# Design Review: A Nanobody Against an Anti-Anti-Sigma Factor

## The target and the starting design

The target is an anti-anti-sigma factor from Nocardioidaceae, a protein of the kind that helps bacteria control transcription by binding anti-sigma factors. The binder is a nanobody of 114 residues. The structures are modelled, and the effect of each sequence change is inferred from how a structure prediction model judges the interface; nothing here is measured. Numbering runs sequentially along each chain, not by an antibody scheme.

Target sequence: MRTPAHVLLHDEAVVTLTEADVAEGTAELRWQLRDLVLSGVRRIVVDVAAIDRLPSTTLAALLSAHRACRARGGGVRIRNPNRATLDLLRHTGLHRVFAVEPAPAATDR

Starting binder sequence: QVQLVETGGGLVQPGGSLRLSCTASGFDFEDHIMTWYRQAPGKQRELVAVIMGDVDYRNYTDSVRGRFTISRDNTKNMVYLQMNSLKPEDTAVYYCNVLYDDSWGQGTQVTVSS

Folding the sequences together gives this model.
Amino acid sequence: MRTPAHVLLHDEAVVTLTEADVAEGTAELRWQLRDLVLSGVRRIVVDVAAIDRLPSTTLAALLSAHRACRARGGGVRIRNPNRATLDLLRHTGLHRVFAVEPAPAATDR
Amino acid sequence: QVQLVETGGGLVQPGGSLRLSCTASGFDFEDHIMTWYRQAPGKQRELVAVIMGDVDYRNYTDSVRGRFTISRDNTKNMVYLQMNSLKPEDTAVYYCNVLYDDSWGQGTQVTVSS
Repeated sequence: MRTPAHVLLHDEAVVTLTEADVAEGTAELRWQLRDLVLSGVRRIVVDVAAIDRLPSTTLAALLSAHRACRARGGGVRIRNPNRATLDLLRHTGLHRVFAVEPAPAATDR
Repeated sequence: QVQLVETGGGLVQPGGSLRLSCTASGFDFEDHIMTWYRQAPGKQRELVAVIMGDVDYRNYTDSVRGRFTISRDNTKNMVYLQMNSLKPEDTAVYYCNVLYDDSWGQGTQVTVSS
């Protein structure tokens, strides 16, 4: 069973997703994210550079983690989204929920 | 493979209410983001509302916010749109859809007219 790699630095963790991680469903990801929040992490950066098309179940897991982090004053940020991921966030309105790094260009919808 | 059947449309006076239903099949319903769109005569389809499957998240276009409520029942593979305080501008054919899918049902006509 595969668990996404992560780096912990004080109250922030960086979780790097691979296509294999998202192909196996979200159970391990949800468990890992919950464990990070319970361990005191307030900010989670999810690096999606390797993801061609982010599954909606993964997006739901990220939103659940975001809400848990928000309860502690933090949140989830999405690192290195491709154009398809940015379009998904905008279409769902979640571009107003998740911070994105690097910041999208001013003409990006 | 994806099949969507919209029902519940009709003729209603301004200020009235309707509840639309959508039966979905041919995919893992609980795993997908569901949407409602509408298309008025001579206009492009426009997004009305979105709802996520396994987390409580809903969003609406500004013109319907506060008047329309999207909901879903994952045990019945159904999506609903409760439309309150209807205006003539809401007259359209309403479609449910799966985000990222090009398959469309026939829609259900909503006509708001005095």

The starting design sits on a mostly helical face of the target. Binder CDR2 does much of the work. Met52 and Val55 rest on a greasy patch of target Leu59, Ala60 and Leu63, while Tyr57 lies against target Leu63, Thr92 and Leu94 and its side chain hydrogen-bonds to the backbone of Thr92. Asp54 forms a salt bridge with target Arg30, and the backbone of Asp56 hydrogen-bonds to target Arg67.

Around this core, binder Asp31 and Ile33 in CDR1 meet target Thr57 and Ser56. Leu99 and Tyr100 in CDR3 cover target Leu88, with His91 and Arg53 on either side. Framework residues Tyr37 and Leu47 reach His91. One awkward spot is binder Arg65, which sits near target Arg96 with the same charge.

Each design below is compared with the baseline, meaning the best design so far.

## Asn59 to Leu

Quick pass on Asn59 to Leu: it seems to hurt binding, and the predicted loss is large. The baseline stays as it is. Asn59 sits at the end of CDR2, where it only grazes target Thr92 and Gly93. With leucine, the model settles on no placement it trusts, so the new contacts can't be read. A likely reason is polarity: leucine gives up the amide of asparagine beside a polar threonine.

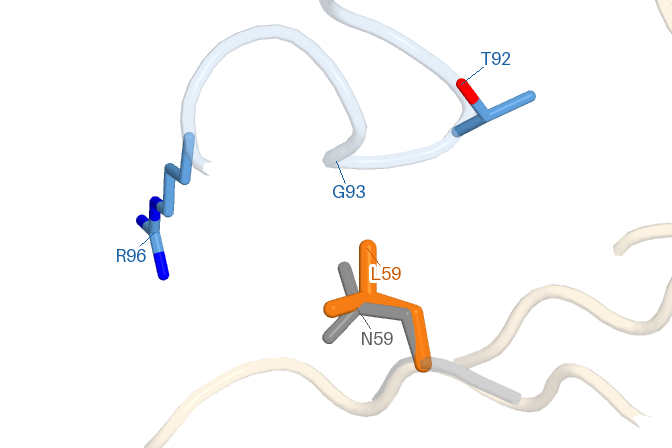
Asn59 to Leu in close-up, with the old side chain gray, the new one orange, and target Thr92, Gly93 and Arg96 blue. Only one of the repeated predictions is pictured each time, with dashes for its possible hydrogen bonds; the text goes by what most predictions agree on, which may be fewer bonds.

## Val50 to Tyr

Tagged Val50 to Tyr; the binder now binds the target less readily, by prediction, and the baseline is kept. Val50 in CDR2 lies against target Thr92. Tyrosine keeps that contact and adds a side-chain hydrogen bond to the Thr92 backbone. Its neighbors pay, though: Ile33 no longer rests on Ser56, Met52 leaves Leu59 and Val55 leaves Ala60. The larger side chain probably disturbs the packing around it by more than its new bond returns.

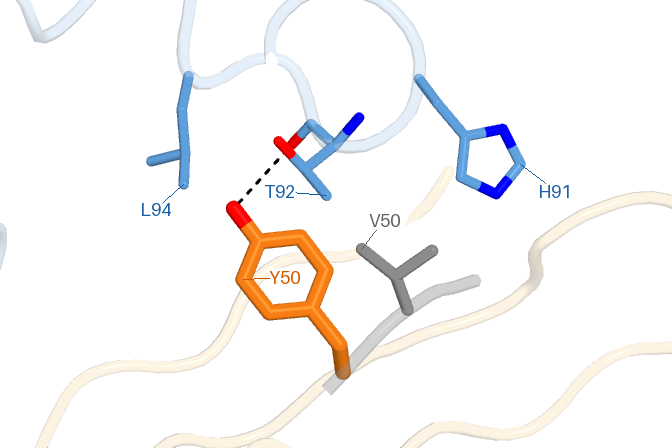
Val50 to Tyr beside target His91, Thr92 and Leu94.

## Tyr57 to Arg with Tyr100 to Asp

After Tyr57 to Arg and Tyr100 to Asp, the binder is predicted to hold on to the target much more loosely than the baseline does. Neither replacement is carried forward. Tyr57 covers target Leu63, Thr92 and Leu94 from CDR2, and Tyr100 covers Arg53 and Leu88 from CDR3. The modelled placement isn't reliable enough to show what replaces those contacts. Both changes swap an aromatic ring for a charge next to leucines, a plausible cause, but the pair can't say which one matters more.

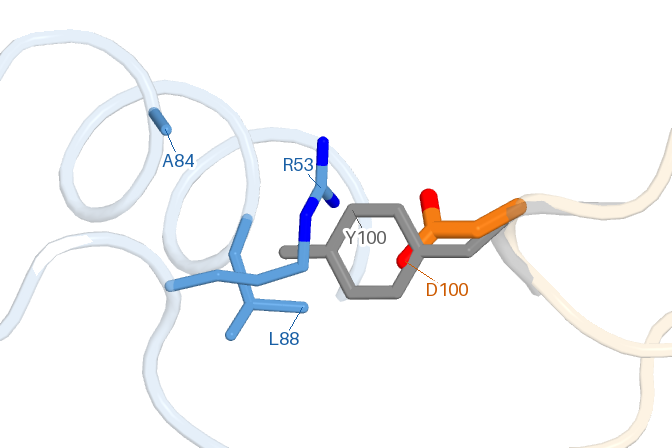
Tyr100 to Asp, laid onto the baseline's pose, near target Arg53, Ala84 and Leu88.

## Ile33 to Tyr

Binding after Ile33 to Tyr is much weaker, according to the prediction, so the baseline keeps its isoleucine. Ile33 is a CDR1 residue resting on target Ser56, close to the greasy patch that Met52 covers. With tyrosine there, the model offers no dependable pose, and no contact can be blamed directly. Size is the likeliest problem, since tyrosine is considerably bulkier than isoleucine.

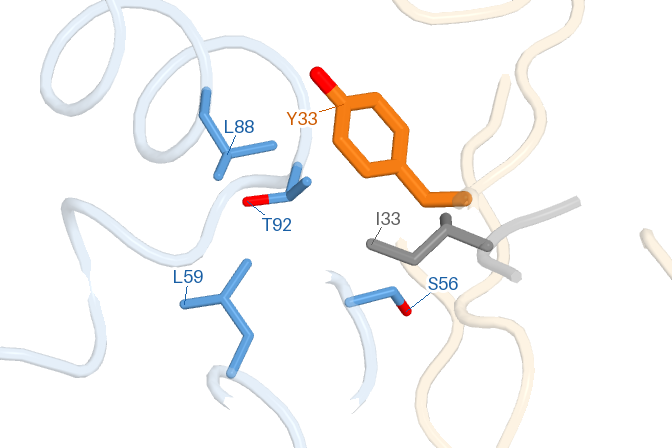
Ile33 to Tyr, with target Ser56, Leu59, Leu88 and Thr92.

## Asp56 to Met

Computationally, the binder carrying Asp56 to Met compares unfavorably with the baseline, which remains in place. Residue 56 is in CDR2, and its backbone hydrogen bond to target Arg67 survives the change. Methionine even lays its side chain against Arg67. What goes missing is the acid, and elsewhere the Asp54 salt bridge with Arg30 and the contact between Val55 and Ala60. Losing a negative charge beside a positively charged arginine probably contributes.

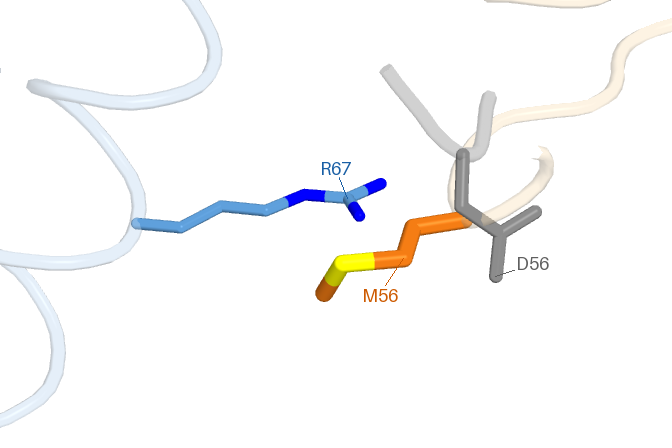
Asp56 to Met next to target Arg67.

## Val50 to Ala

Quick pass on Val50 to Ala: it seems to hurt binding, with a large predicted drop, and valine stays in the baseline. This is the same CDR2 position that touches target Thr92, now with a smaller side chain instead of a larger one. The model no longer gives a pose firm enough to read. Alanine probably leaves too little greasy surface to fill the space.

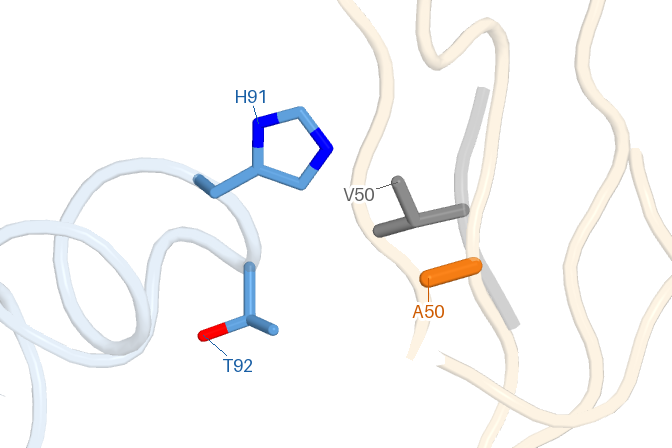
Val50 to Ala beside target His91 and Thr92.

## Asp54 to Tyr with Tyr57 to Arg

Tagged Asp54 to Tyr and Tyr57 to Arg; the binder now binds the target far less readily in the model, and the baseline is unchanged. Both residues are in CDR2. Asp54 pairs with target Arg30, while Tyr57 packs against Leu63, Thr92 and Leu94. No trustworthy arrangement emerges for either new side chain. The pair removes an acid facing an arginine and an aromatic ring facing leucines. Either loss could hurt, and this design can't separate them.

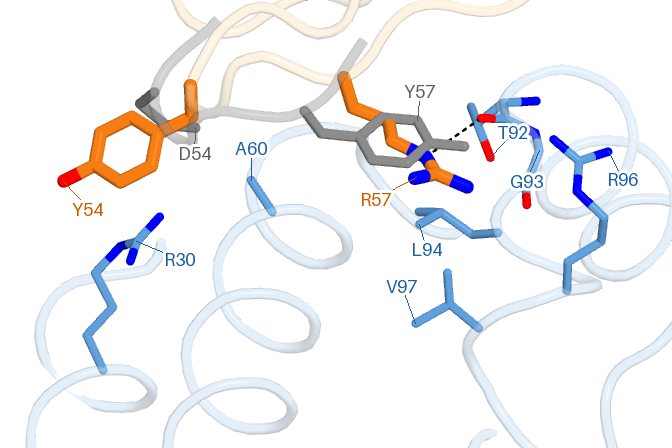
Asp54 to Tyr and Tyr57 to Arg, with target Arg30, Ala60, Thr92, Gly93, Leu94, Arg96 and Val97.

## Val55 to Leu with Tyr100 to Glu

After Val55 to Leu and Tyr100 to Glu, the binder is expected to hold on to the target more loosely than the baseline does, and both changes are dropped. In the baseline, Val55 rests on target Ala60, Leu63 and Ser64, and Tyr100 on Arg53 and Leu88. Leu55 finds no lasting contact, and Glu100 only brushes Leu54, Ser56 and Leu88. The whole binder shifts, losing Asp54's salt bridge and Asp56's bond to Arg67. Trading a ring for a charge beside Leu88 may be part of it, but the two replacements aren't isolated.

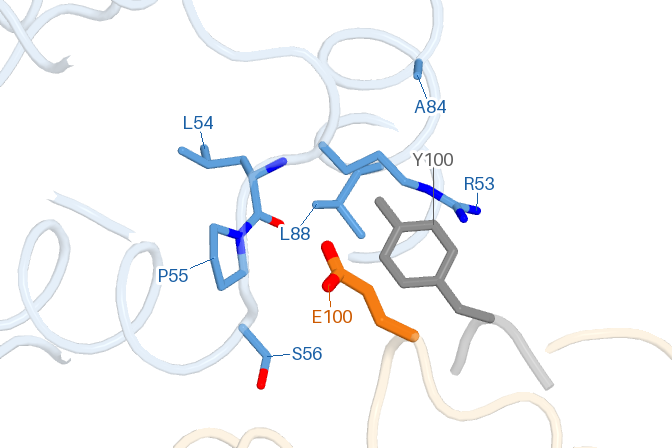
Tyr100 to Glu near target Arg53, Leu54, Pro55, Ser56, Ala84 and Leu88.

## Leu99 to Tyr

Binding after Leu99 to Tyr is stronger, the model predicts, and tyrosine enters the baseline. Residue 99 is in CDR3, against target Leu88 and His91. Tyrosine keeps both contacts and adds a side-chain hydrogen bond to the backbone of Leu88. Nearby, binder Thr35 now meets His91. The salt bridge between Asp54 and Arg30 disappears, so the prediction improves without it. The likely benefit is a side chain that can both pack and hydrogen-bond.

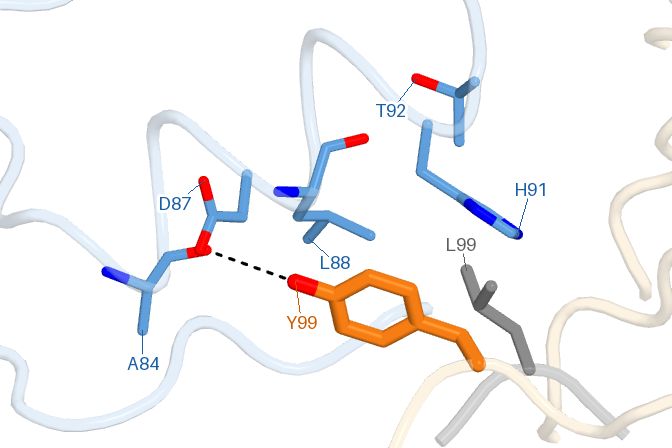
Leu99 to Tyr, with target Ala84, Asp87, Leu88, His91 and Thr92.

## Tyr99 to Thr

Computationally, the binder carrying Tyr99 to Thr compares very favorably with the baseline, and threonine is carried forward. The contacts don't explain this. Thr99 just grazes target Leu88 and His91, where tyrosine packed on both and hydrogen-bonded to the Leu88 backbone. Framework residue Tyr37 also loses its hydrogen bond and its packing to His91. On contacts alone one would expect a loss, so the large predicted gain remains unexplained.

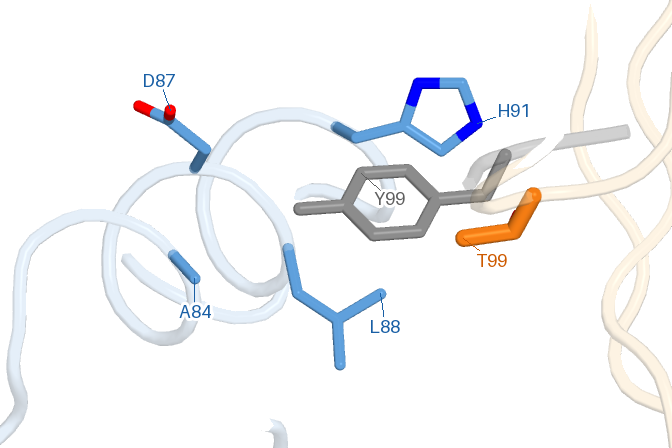
Tyr99 to Thr near target Ala84, Asp87, Leu88 and His91.

## Gly53 to Pro with Asp54 to Gly

Quick pass on Gly53 to Pro and Asp54 to Gly: together they seem to help binding in the model, and both join the baseline. These neighbors sit in CDR2. Before, Gly53 had no lasting contact and Asp54 only skimmed target Arg30, Thr57 and Ala60. Now Pro53 rests on Ser56, the backbone of Gly54 hydrogen-bonds to Arg30, and the backbone of Ile33 bonds to Ser56. Proline probably helps by offering nonpolar surface that glycine lacks, though the gain belongs to the pair.

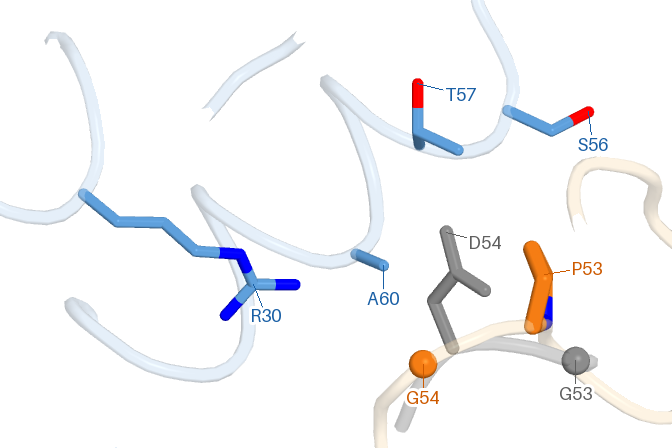
Gly53 to Pro and Asp54 to Gly, with target Arg30, Ser56, Thr57 and Ala60.

## Thr99 to Tyr

Tagged Thr99 to Tyr; the binder now binds the target about as before, by prediction, and threonine stays. In this baseline, Thr99 lightly meets target Ser56, Leu88 and His91. Tyrosine packs more fully on Leu88 and His91, but the backbone hydrogen bond from Ile33 to Ser56 is lost. These changes may offset each other. The large predicted advantage of threonine over tyrosine, seen before residues 53 and 54 changed, doesn't reappear here, so it seems to depend on context.

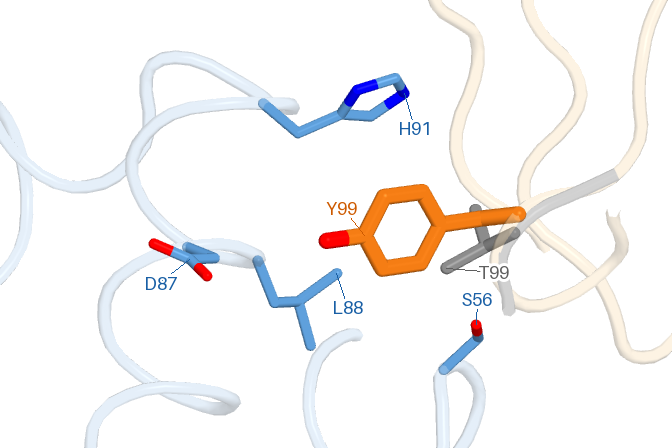
Thr99 to Tyr beside target Ser56, Asp87, Leu88 and His91.

## Ile33 to Asn

After Ile33 to Asn, the binder is predicted to hold on to the target far more loosely than the baseline does, and isoleucine is retained. Ile33 now touches target Ser56 with its side chain and hydrogen-bonds to it through its backbone. With asparagine, the model again finds no pose worth trusting. Here bulk isn't the issue; the probable fault is polarity, as asparagine lacks isoleucine's greasy surface.

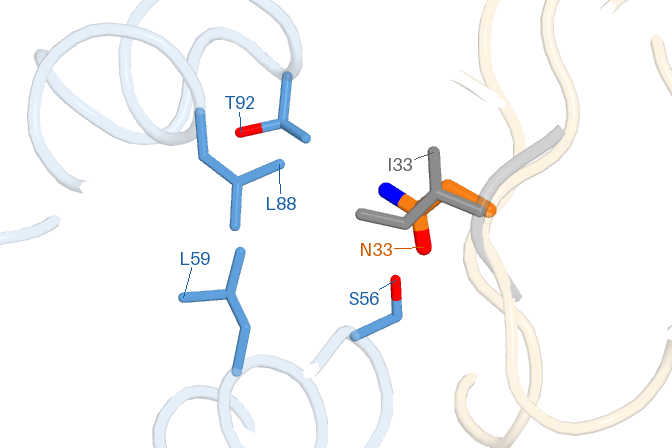
Ile33 to Asn, laid onto the baseline's pose, with target Ser56, Leu59, Leu88 and Thr92.

## Asp56 to Glu with Tyr57 to Trp

Binding after Asp56 to Glu and Tyr57 to Trp is about the same in the prediction, and the baseline is left alone. Glu56 keeps the backbone hydrogen bond to target Arg67. Trp57 still covers Leu63 and Leu94, reaches Val97, and retains a side-chain hydrogen bond to the Thr92 backbone. The bonds from Gly54 to Arg30 and from Asn59 to Thr92 go, while Val50 and Met52 gain contacts. Both replacements preserve the character of the original, acid for acid and ring for ring, which likely explains the tolerance.

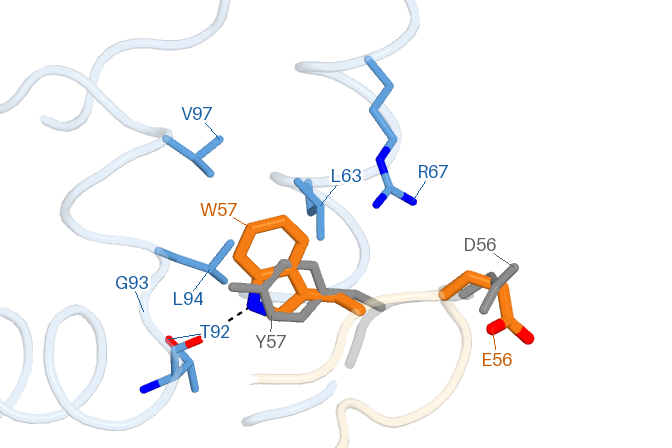
Asp56 to Glu and Tyr57 to Trp, with target Leu63, Arg67, Thr92, Gly93, Leu94 and Val97.

## Thr99 to Leu

Computationally, the binder carrying Thr99 to Leu compares unfavorably with the baseline, so threonine remains. Leucine packs better on target Leu88 and His91, and Tyr100 gains contact with Leu88. Against that, Ile33 loses its backbone hydrogen bond to Ser56, and Thr35 loses both its hydrogen bond and its packing to His91. Leucine has no polar group, unlike threonine and tyrosine, and that may be why it suits this spot less well.

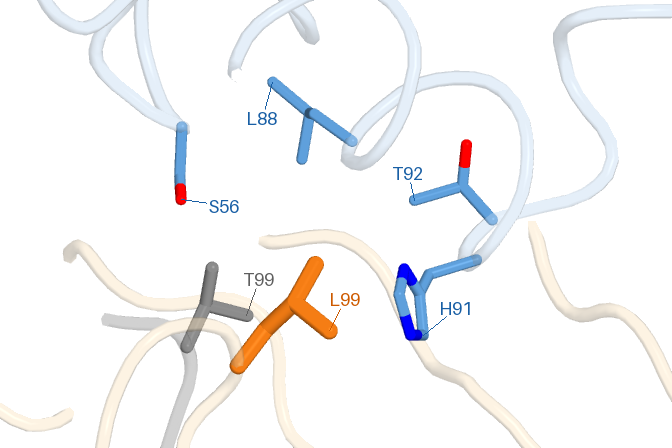
Thr99 to Leu near target Ser56, Leu88, His91 and Thr92.

## Tyr57 to Phe

Quick pass on Tyr57 to Phe: it seems binding-neutral in the model, and the baseline keeps tyrosine. This replacement removes only the hydroxyl, and with it the hydrogen bond to the target's Thr92 backbone. The ring still covers Leu63 and Leu94 and now reaches Val97. Val50 and Met52 also pick up contacts, with His91 and Thr92. The aromatic surface therefore appears to matter more than that single hydrogen bond.

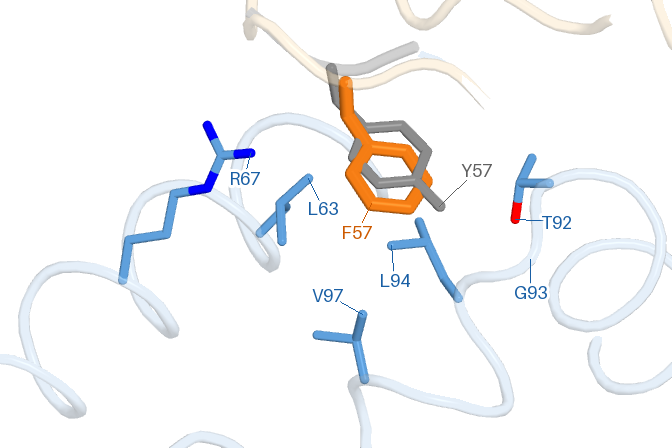
Tyr57 to Phe, with target Leu63, Arg67, Thr92, Gly93, Leu94 and Val97.

## Val55 to Pro

Tagged Val55 to Pro; the binder now binds the target much less readily, as modelled, and valine stays. Pro55 still rests on target Ala60 and Leu63, just as valine does, so its own contacts don't account for the drop. Nearby, Pro53 comes away from Ser56 and the Gly54 backbone loses its bond to Arg30. Those losses fit a disturbed CDR2, but they explain the size of the effect only in part.

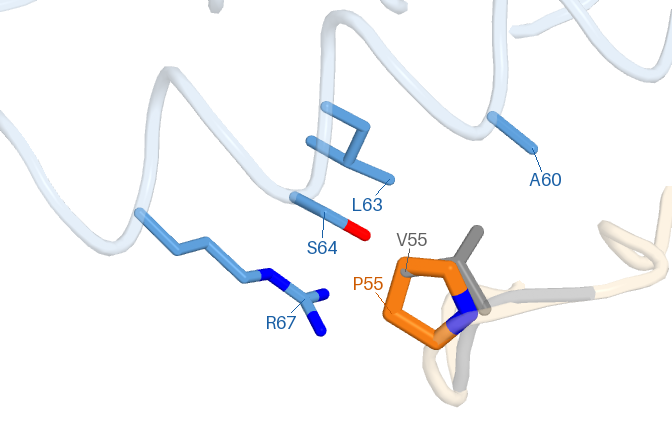
Val55 to Pro beside target Ala60, Leu63, Ser64 and Arg67.

## Asp31 to Lys with Gly54 to Met

After Asp31 to Lys and Gly54 to Met, the binder is predicted to hold on to the target about as tightly as the baseline does, and neither change is adopted. Lys31, in CDR1, still lies against target Thr57. In CDR2, Met54 gives up the backbone hydrogen bond to Arg30 but packs on Arg30 and Thr57 instead. The new side-chain contact may make up for the lost bond. Since the changes come together, a small effect of one could hide behind the other.

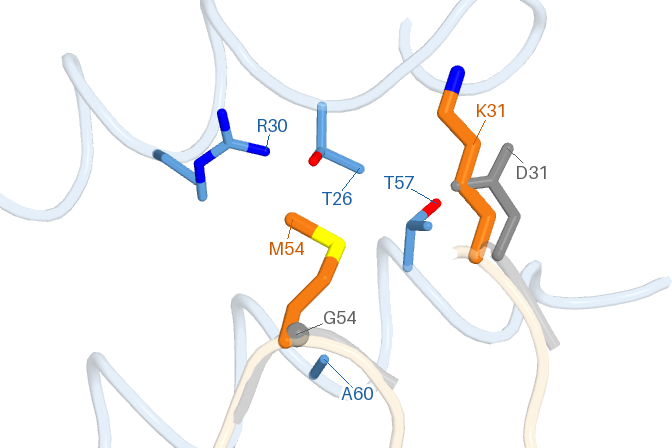
Asp31 to Lys and Gly54 to Met, with target Thr26, Arg30, Thr57 and Ala60.

## Pro53 to Thr

Binding after Pro53 to Thr is much weaker, the model predicts, and proline stays in the baseline. Pro53 rests on target Ser56. Threonine leaves that residue and makes only passing contact with Ala60, although Met52 gains a contact with Leu94. The likely cause is the loss of proline's nonpolar surface, for which the more polar threonine is a poor substitute.

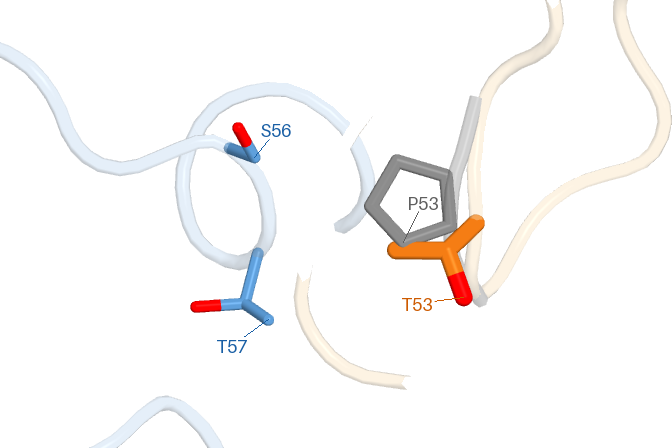
Pro53 to Thr near target Ser56 and Thr57.

## The best design

The overall best is the baseline carrying Leu99 to Thr, Gly53 to Pro and Asp54 to Gly. Its predicted binding is far better than the starting design's, and its modelled interface is confident.

Final binder sequence: QVQLVETGGGLVQPGGSLRLSCTASGFDFEDHIMTWYRQAPGKQRELVAVIMPGVDYRNYTDSVRGRFTISRDNTKNMVYLQMNSLKPEDTAVYYCNVTYDDSWGQGTQVTVSS

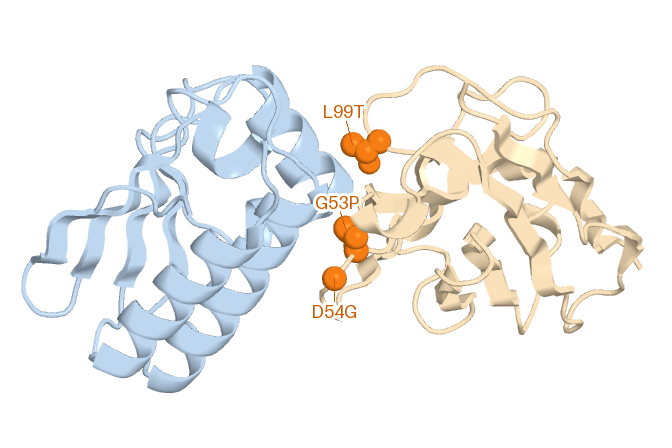
The whole final complex, target pale blue and binder pale orange, with the side chains that differ from the start as orange spheres.

## What this target wants from a binder

The predictions favor a compact, greasy CDR2 and CDR1 set against target Ser56, Leu59, Ala60, Leu63, Thr92 and Leu94. At 33, keep isoleucine: a bulkier tyrosine and a polar asparagine both fare far worse. At 50, keep valine, since both larger and smaller side chains lose ground. At 55, valine is the safe choice; proline does badly, while leucine was tried only alongside a change at 100.

Position 57 wants an aromatic ring over Leu63 and Leu94. Phenylalanine holds level, as does tryptophan paired with glutamate at 56. Arginine appears only in two poor pairs, so the case against it is strong but not isolated. At 56, an acid near target Arg67 is favored over methionine.

At 53, proline is clearly preferred to threonine. Position 54 is more forgiving: glycine came in with Pro53, and methionine, paired with Lys31, does about as well. A salt bridge to Arg30 isn't required. At 59, keep asparagine rather than leucine, though its hydrogen bond to Thr92 can vanish without a predicted penalty.

At 99, threonine or tyrosine is favored over leucine, even though leucine packs well there. At 100, tyrosine is the cautious choice near Arg53 and Leu88, because both acids tried there came in pairs that did worse.

Above all, avoid putting charge or extra polarity against the greasy patch, and don't judge a replacement by its contacts alone. Some designs here gain contacts and are still predicted to bind less well.